# Design review: a nanobody against a Verrucomicrobiota amidase

The starting design was a 113-residue nanobody modelled against an N-acetylmuramoyl-L-alanine amidase from Verrucomicrobiota, possibly a single domain of that enzyme. Every structure and every effect on binding described here was predicted by computer rather than measured.

Target sequence: MNPPTIIINEDHWIAGVQRDPIATSREMPVRRCVVNHFTGGATGTSSIGAMRQCGVSAHVVIDRDGTITQCVPFNRAAAHAGVSRWRDPKTGTLYTFGNTFAIGIEIANAGSDPGALTWARKQPGFASIRARHANGGAVLEWECFPAAQIEAVTALNEALVQRYNLDDVTGHDCIAAERKDDPGPAFPMQAIREACGFSGLPEVHRA

Starting nanobody: EVQLVESGGGVVQPGGSLRLSCVASRIKSRLSSRAWYRQTPGNQRDWLATILDNNNIAYADSVKGRFTVSRDNAKNTVYLQMNSLRPEDTALYYCRDVFFSYWGQGTLVTVSS

Co-folded model of the target and the binder:
Amino acid sequence: MNPPTIIINEDHWIAGVQRDPIATSREMPVRRCVVNHFTGGATGTSSIGAMRQCGVSAHVVIDRDGTITQCVPFNRAAAHAGVSRWRDPKTGTLYTFGNTFAIGIEIANAGSDPGALTWARKQPGFASIRARHANGGAVLEWECFPAAQIEAVTALNEALVQRYNLDDVTGHDCIAAERKDDPGPAFPMQAIREACGFSGLPEVHRA
Amino acid sequence: EVQLVESGGGVVQPGGSLRLSCVASRIKSRLSSRAWYRQTPGNQRDWLATILDNNNIAYADSVKGRFTVSRDNAKNTVYLQMNSLRPEDTALYYCRDVFFSYWGQGTLVTVSS
């Protein structure tokens, strides 16, 4: 079974996927990396609604069944990363404020919130692990990412890295390790990075 | 930058009631997932309740039936109504925005005779 083919058009929208635009105010003329997130909410649709109402955004939201919805074209900044630090492994340059250079993917997943997990447990295909986050803290329950979702996330990360010659694939918990825990210990970061041609795990930054 | 401010804590006798508020500043976060926790000295924070971004609500067994979460969209506020308070409910109560992963500074509830 081959992963879906993802084609990114000249207008910086993915061909043939759902669109649910969220207004943006800034161009992002240079894209340097992907930042993966979990939502901590219920569905992709409900989390898009929450982002719009909160005045934040992501470029893409991926639901548990692998459905891809694009909210922001990749040439515009989305408000997903906030205060953050990231070292470009290609150049060594340290950048701050990831919204200005990073593509944000929000992945529908409860994370470790007990209330979100209570809801998620009722959904088809639910699985979880107990783990301590690499950044520290207690052993918690974390929702796993279903296979269809991971196939879509992997395919999208690959397509973005190829289309834009990106320098890295990372997570919110790596660029803002002091304040964020997404996409967390259930996310197959190493496998996704290897699929994109990177080795190991991303560099972790306090921010 | 999102700021969460808890209020409504105080001293109350056993069997009493309090309503805590959690206000998010600088954004309208009416639909974001919001959680309540409490903490006693030397212990980890205990989860109490979450209202999800699809309005589903979950409670910890220890407070189910006594505590109720509600939301007021006009005021950008989530409430924790606490009834039938017991001395063991004495704690520092925190609000957390699950989506942003922000914590408030907490509001103290003391239940004593």

Residues are numbered sequentially along each chain, not by an antibody scheme.

The nanobody's CDR1 lay against the target helix bearing A50, Q53 and C54. Its CDR2 stretched from target G41, A42, S46 and S47 to the helix bearing G115 and W119, where framework residue W47 also rested. In CDR3, binder V98, F99 and F100 covered target G40, M51, C54, V56 and D113, with a hydrogen bond to K180.

## Step 1: F99->T

The CDR3 mutation F99->T left the ranking about the same, and the starting design remained the running best. The phenylalanine had packed against target M51 and V56. Threonine gave up that packing but hydrogen-bonded to the backbone of target T39 and kept the main-chain bond to K180, while binder S33 gained a bond to the target's G40 backbone. The new polar contacts may have offset the loss of the ring.

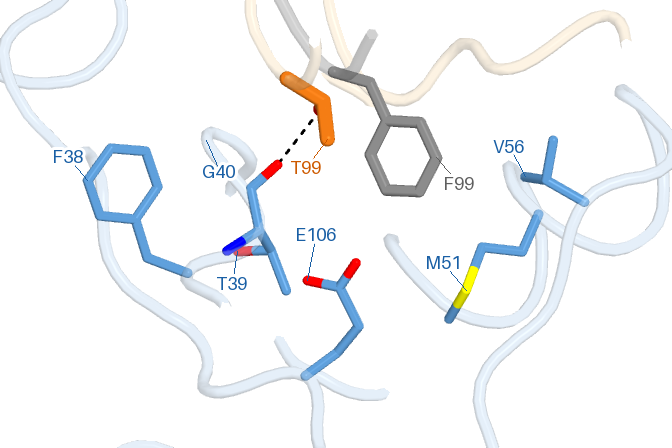
F99->T near target T39, M51 and V56, with the old side chain in gray, the new one in orange and target residues in blue. Only one of the repeated predictions is pictured each time, with dashes for its possible hydrogen bonds; the text goes by what most predictions agree on, which may be fewer bonds.

## Step 2: L52->Y

In CDR2, L52->Y was predicted to destabilize the complex severely and was dropped. Leucine had rested on target A116 and W119, whereas the tyrosine variant could not be placed reliably. A longer, rigid ring with a polar tip probably did not fit the space beside that helix.

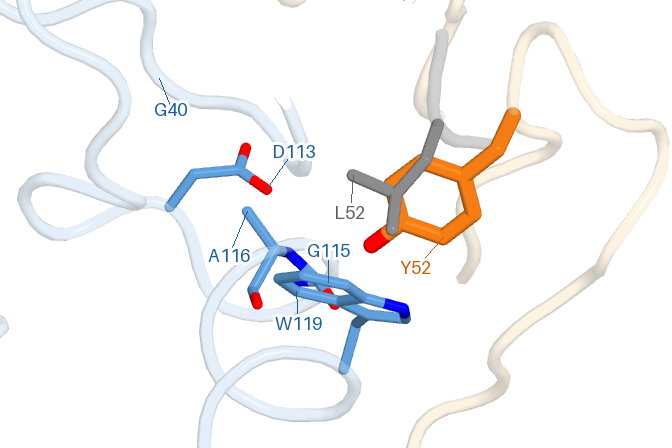
L52->Y beside target G115, A116 and W119.

## Step 3: N54->S

With N54->S, also in CDR2, the design ranked far lower and was set aside. Asparagine had leaned on target A42, and serine yielded no dependable binding arrangement. The shorter side chain may have fallen short of that loop, although so modest a contact hardly explains the size of the loss.

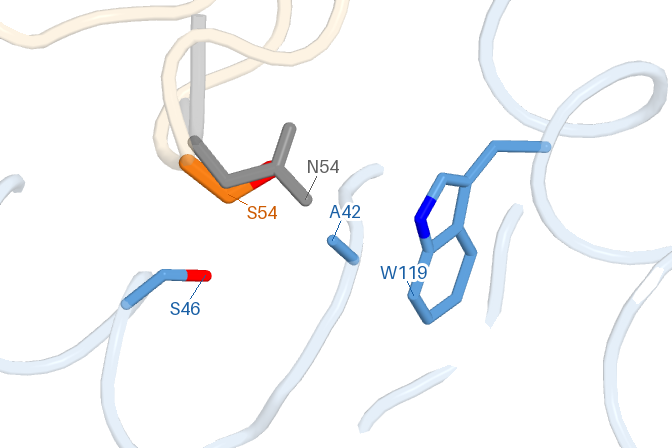
N54->S with target A42, S46 and W119.

## Step 4: D53->T

D53->T was expected to hurt binding badly, so the aspartate stayed. This CDR2 residue had packed against target G41 and S46 and hydrogen-bonded to S46, S47 and the backbone of A42. With threonine, the nanobody's placement became uncertain. A carboxylate can accept hydrogen bonds from several directions, which a hydroxyl on a branched side chain presumably could not match.

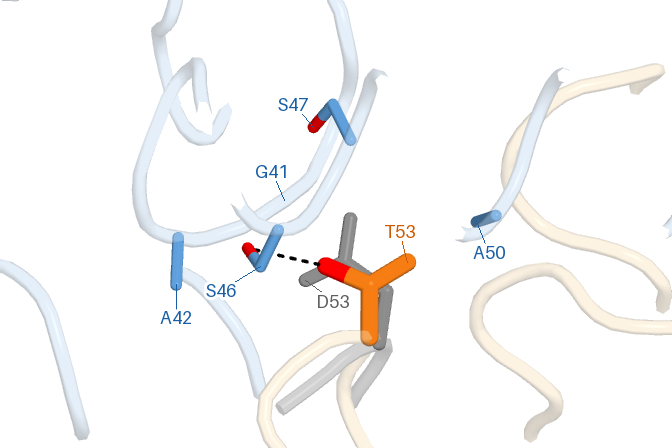
D53->T among target G41, A42, S46 and S47.

## Step 5: I27->M

The CDR1 mutation I27->M made no real difference to the ranking and was not carried forward. Methionine lay against target C54 just as isoleucine had, suggesting that this contact accepted either hydrophobic shape.

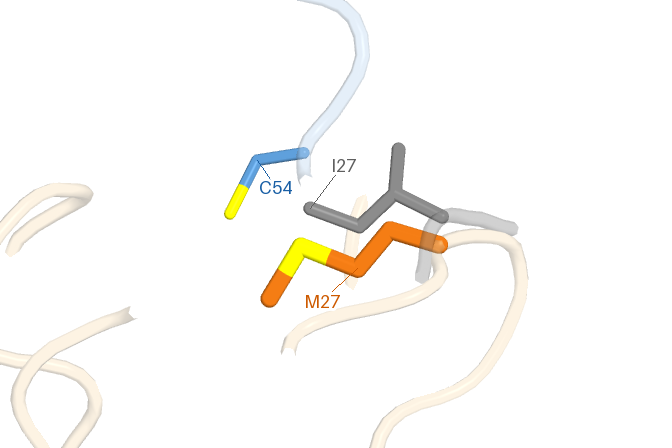
I27->M next to target C54.

## Step 6: N54->D

N54->D ranked far below the running best and was discarded. In place of the asparagine's contact with target A42, there was no trustworthy model of the complex. Aspartate is nearly the same size but is charged and lacks the amide's hydrogen-bond donor. Together with the serine result, this suggested that both reach and neutral amide chemistry mattered.

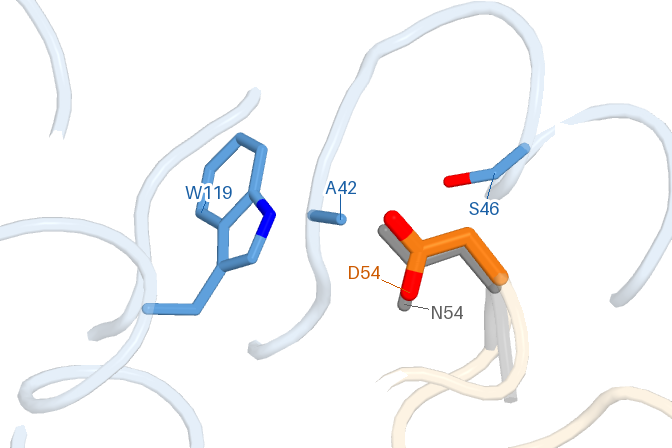
N54->D near target A42, S46 and W119.

## Step 7: F100->L

In CDR3, F100->L was predicted to stabilize the complex, and this variant became the running best. Phenylalanine had touched target C54 and V56. Leucine kept only V56, while the neighbouring binder residue F99 gained packing against target T39. The smaller hydrophobic side chain may have let the loop settle more comfortably.

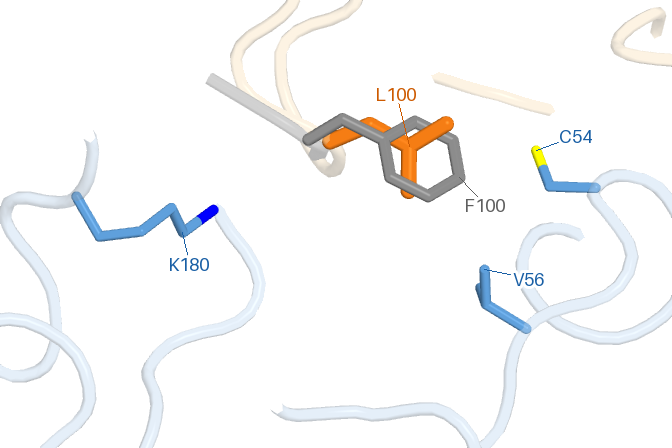
F100->L with target C54, V56 and K180.

## Step 8: L31->T

L31->T in CDR1 ranked about level with the running best, which was retained. Threonine packed against target Q53 as leucine had. Elsewhere, binder R30 and T50 lost their hydrogen bonds to target Q53 and D113, respectively, and binder D53 lost its packing on target G41. The contacts did not explain why these losses cost so little.

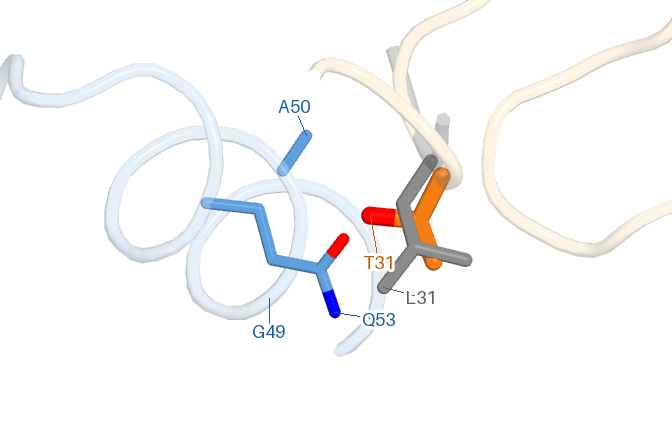
L31->T beside target G49, A50 and Q53.

## Step 9: A35->L, N54->K and N56->E

Together, A35->L, N54->K and N56->E were expected to hurt binding greatly, and none was kept. Binder A35 had only grazed target D113, while binder N54 and N56 had rested on target A42 and W119, respectively. The variant could not be positioned with confidence. The long, charged lysine was a plausible cause, given the earlier results at position 54, but the mutations were not separated here.

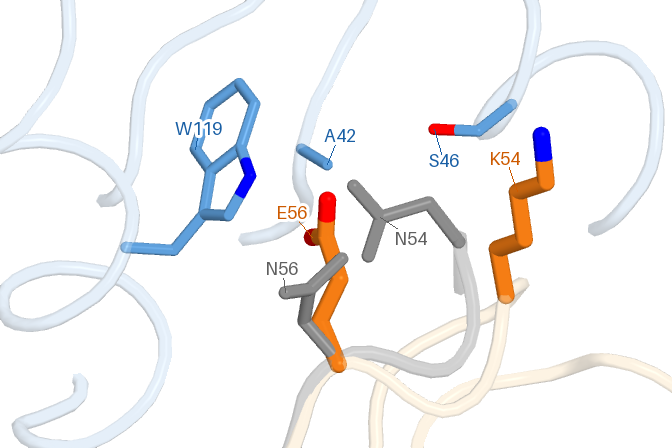
N54->K and N56->E near target A42, S46 and W119, with the variant laid onto the earlier design's pose.

## Step 10: D53->I

The prediction for D53->I was a strongly destabilized complex, leaving the running best unchanged. No reliable pose emerged. Isoleucine's side chain cannot make the aspartate's hydrogen bonds to target S46, S47 and the A42 backbone. As with threonine, losing that polar network was the likely cause, perhaps compounded by branching close to the main chain.

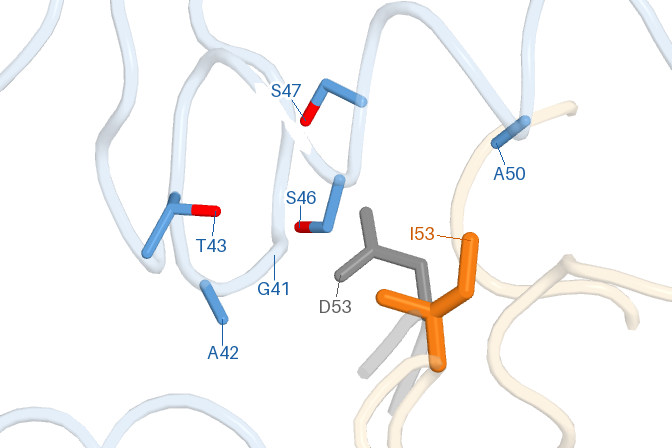
D53->I among target G41, A42, S46 and S47.

## Step 11: V98->S

The CDR3 mutation V98->S ranked higher and was carried forward. Valine had packed against target G40 and D113, whereas serine merely brushed G40. Binder L52 gained contact with target A42, but binder F99 came away from target M51 and V56, and binder R30 lost its bond to target Q53. These changes did not readily explain the gain, though removing a beta-branched side chain may have eased local crowding.

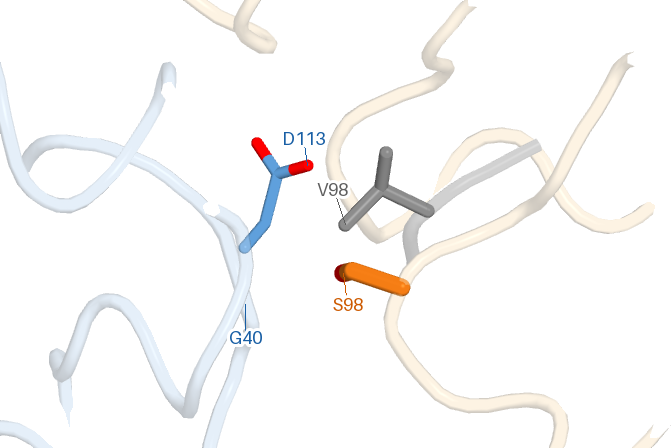
V98->S near target G40 and D113.

## Step 12: A58->F

A58->F in CDR2 was expected to help binding and joined the running best. Alanine had touched target G115 and T118; phenylalanine kept those contacts and reached W119 too. Glycine leaves an open patch on a helix, and the ring probably covered it more fully while meeting the tryptophan. Binder F99 also regained target M51 and V56, while binder L52 lost target A42.

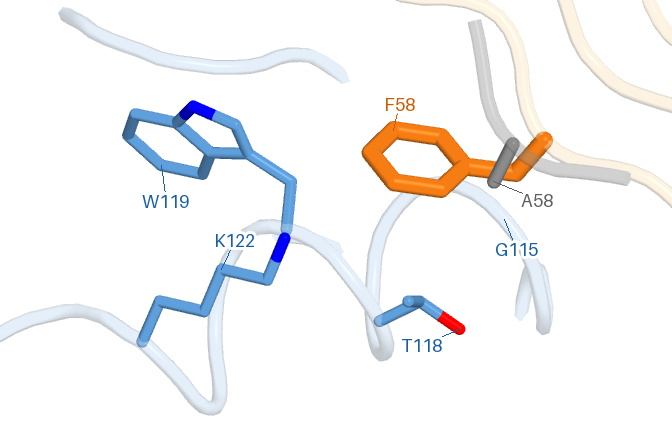
A58->F alongside target G115, T118, W119 and K122.

## Step 13: L31->V, S98->L and S101->Q

The combination of L31->V, S98->L and S101->Q was predicted to stabilize the complex and became the running best. Binder V31 preserved the leucine's packing on target A50 and Q53. Binder L98 packed against target D113, where serine had only skimmed T39, G40 and K180. Binder S101 had made no lasting contact, but glutamine lay against target K180 and hydrogen-bonded to D182 and to both the backbone and side chain of D181.

Binder Y37 also gained a hydrogen bond to target D113, and binder F99 exchanged contact with target A50 for T39 and E106. A longer amide reaching an acidic loop offered a plausible explanation, but no individual mutation could be credited.

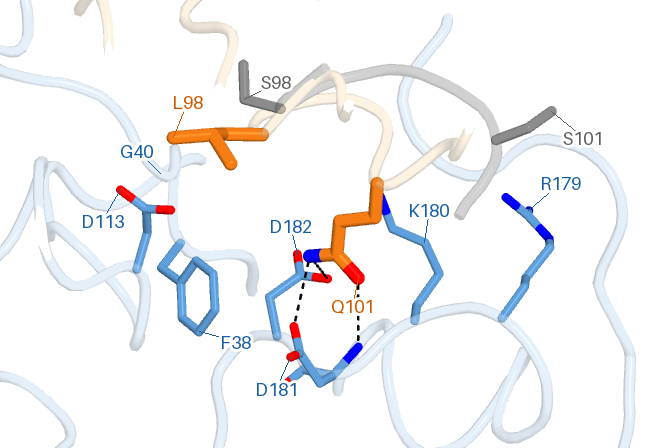
S101->Q and S98->L near target D113, K180, D181 and D182, with the old binder laid onto the new pose.

## Step 14: N56->E

On its own, N56->E was predicted to leave stability essentially unchanged and was not adopted. Asparagine's packing against target W119 gave way to a hydrogen bond from glutamate to the same residue, apparently an even trade. This made the glutamate a less likely cause of the loss in step 9, although the surrounding design had since changed.

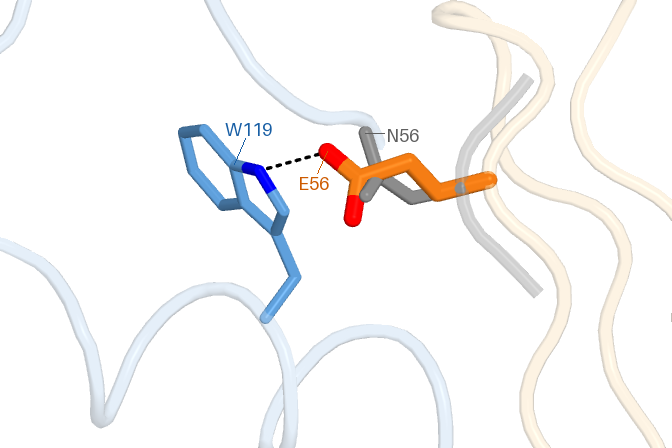
N56->E next to target W119.

## Step 15: S29->D, R30->Y and F99->Q

The variant carrying S29->D, R30->Y and F99->Q ranked about the same, so the running best stood. Binder S29 and R30 had made only glancing contacts around target Q53. Afterwards, binder D29 and V31 formed main-chain hydrogen bonds to that residue, and binder Y30 packed against target A50, Q53 and C54.

At binder position 99, glutamine rested on target G40 and G41, giving up the ring's contacts with T39, M51, V56 and E106 and the bond to K180. Binder L100 picked up target V56. Gains in CDR1 may have balanced losses in CDR3.

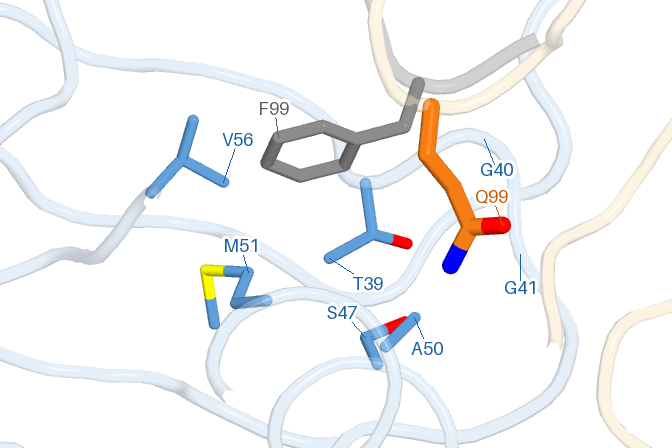
F99->Q among target T39, G40, G41, M51 and V56.

## The final design: L31->V, A58->F, V98->L, F100->L and S101->Q

The best design overall came from step 13. It ranked far higher than the start, and its interface was predicted with confidence.

Final nanobody: EVQLVESGGGVVQPGGSLRLSCVASRIKSRVSSRAWYRQTPGNQRDWLATILDNNNIFYADSVKGRFTVSRDNAKNTVYLQMNSLRPEDTALYYCRDLFLQYWGQGTLVTVSS

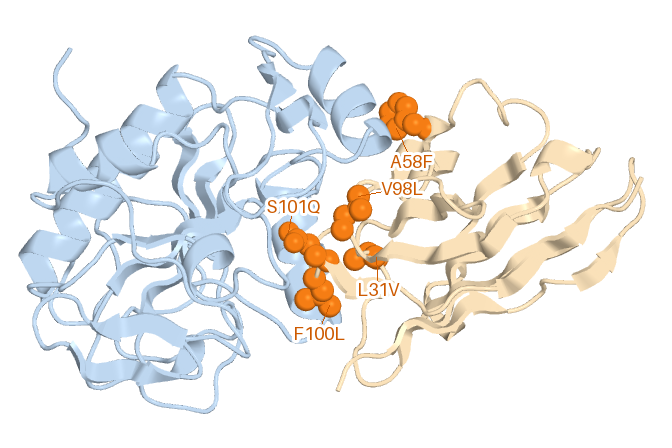
The whole final complex, with the target in pale blue, the binder in pale orange and side chains that differ from the start as orange spheres.

## What this target wants from a binder

The predictions favored keeping the centre of CDR2 intact: binder L52 against target A116 and W119, the binder's D53 carboxylate bonded to target A42, S46 and S47, and binder N54 against target A42. Tyrosine at 52, threonine or isoleucine at 53, and serine or aspartate at 54 all carried large predicted penalties and are the substitutions to avoid.

Around that centre, they favored an aromatic ring at binder position 58, over target G115, T118 and W119, and leucine rather than phenylalanine at binder position 100, whose backbone bonded to target K180 in the final model. Serine outranked valine at binder position 98. Leucine there and a glutamine at 101 reaching target D181 and D182 were favored as a set with binder V31.

Binder K28, Y37, W47 and T50 also supported the modelled interface but were never varied. Binder positions 27, 31, 56 and 99 tolerated the alternatives tried, so the predictions left the most freedom there.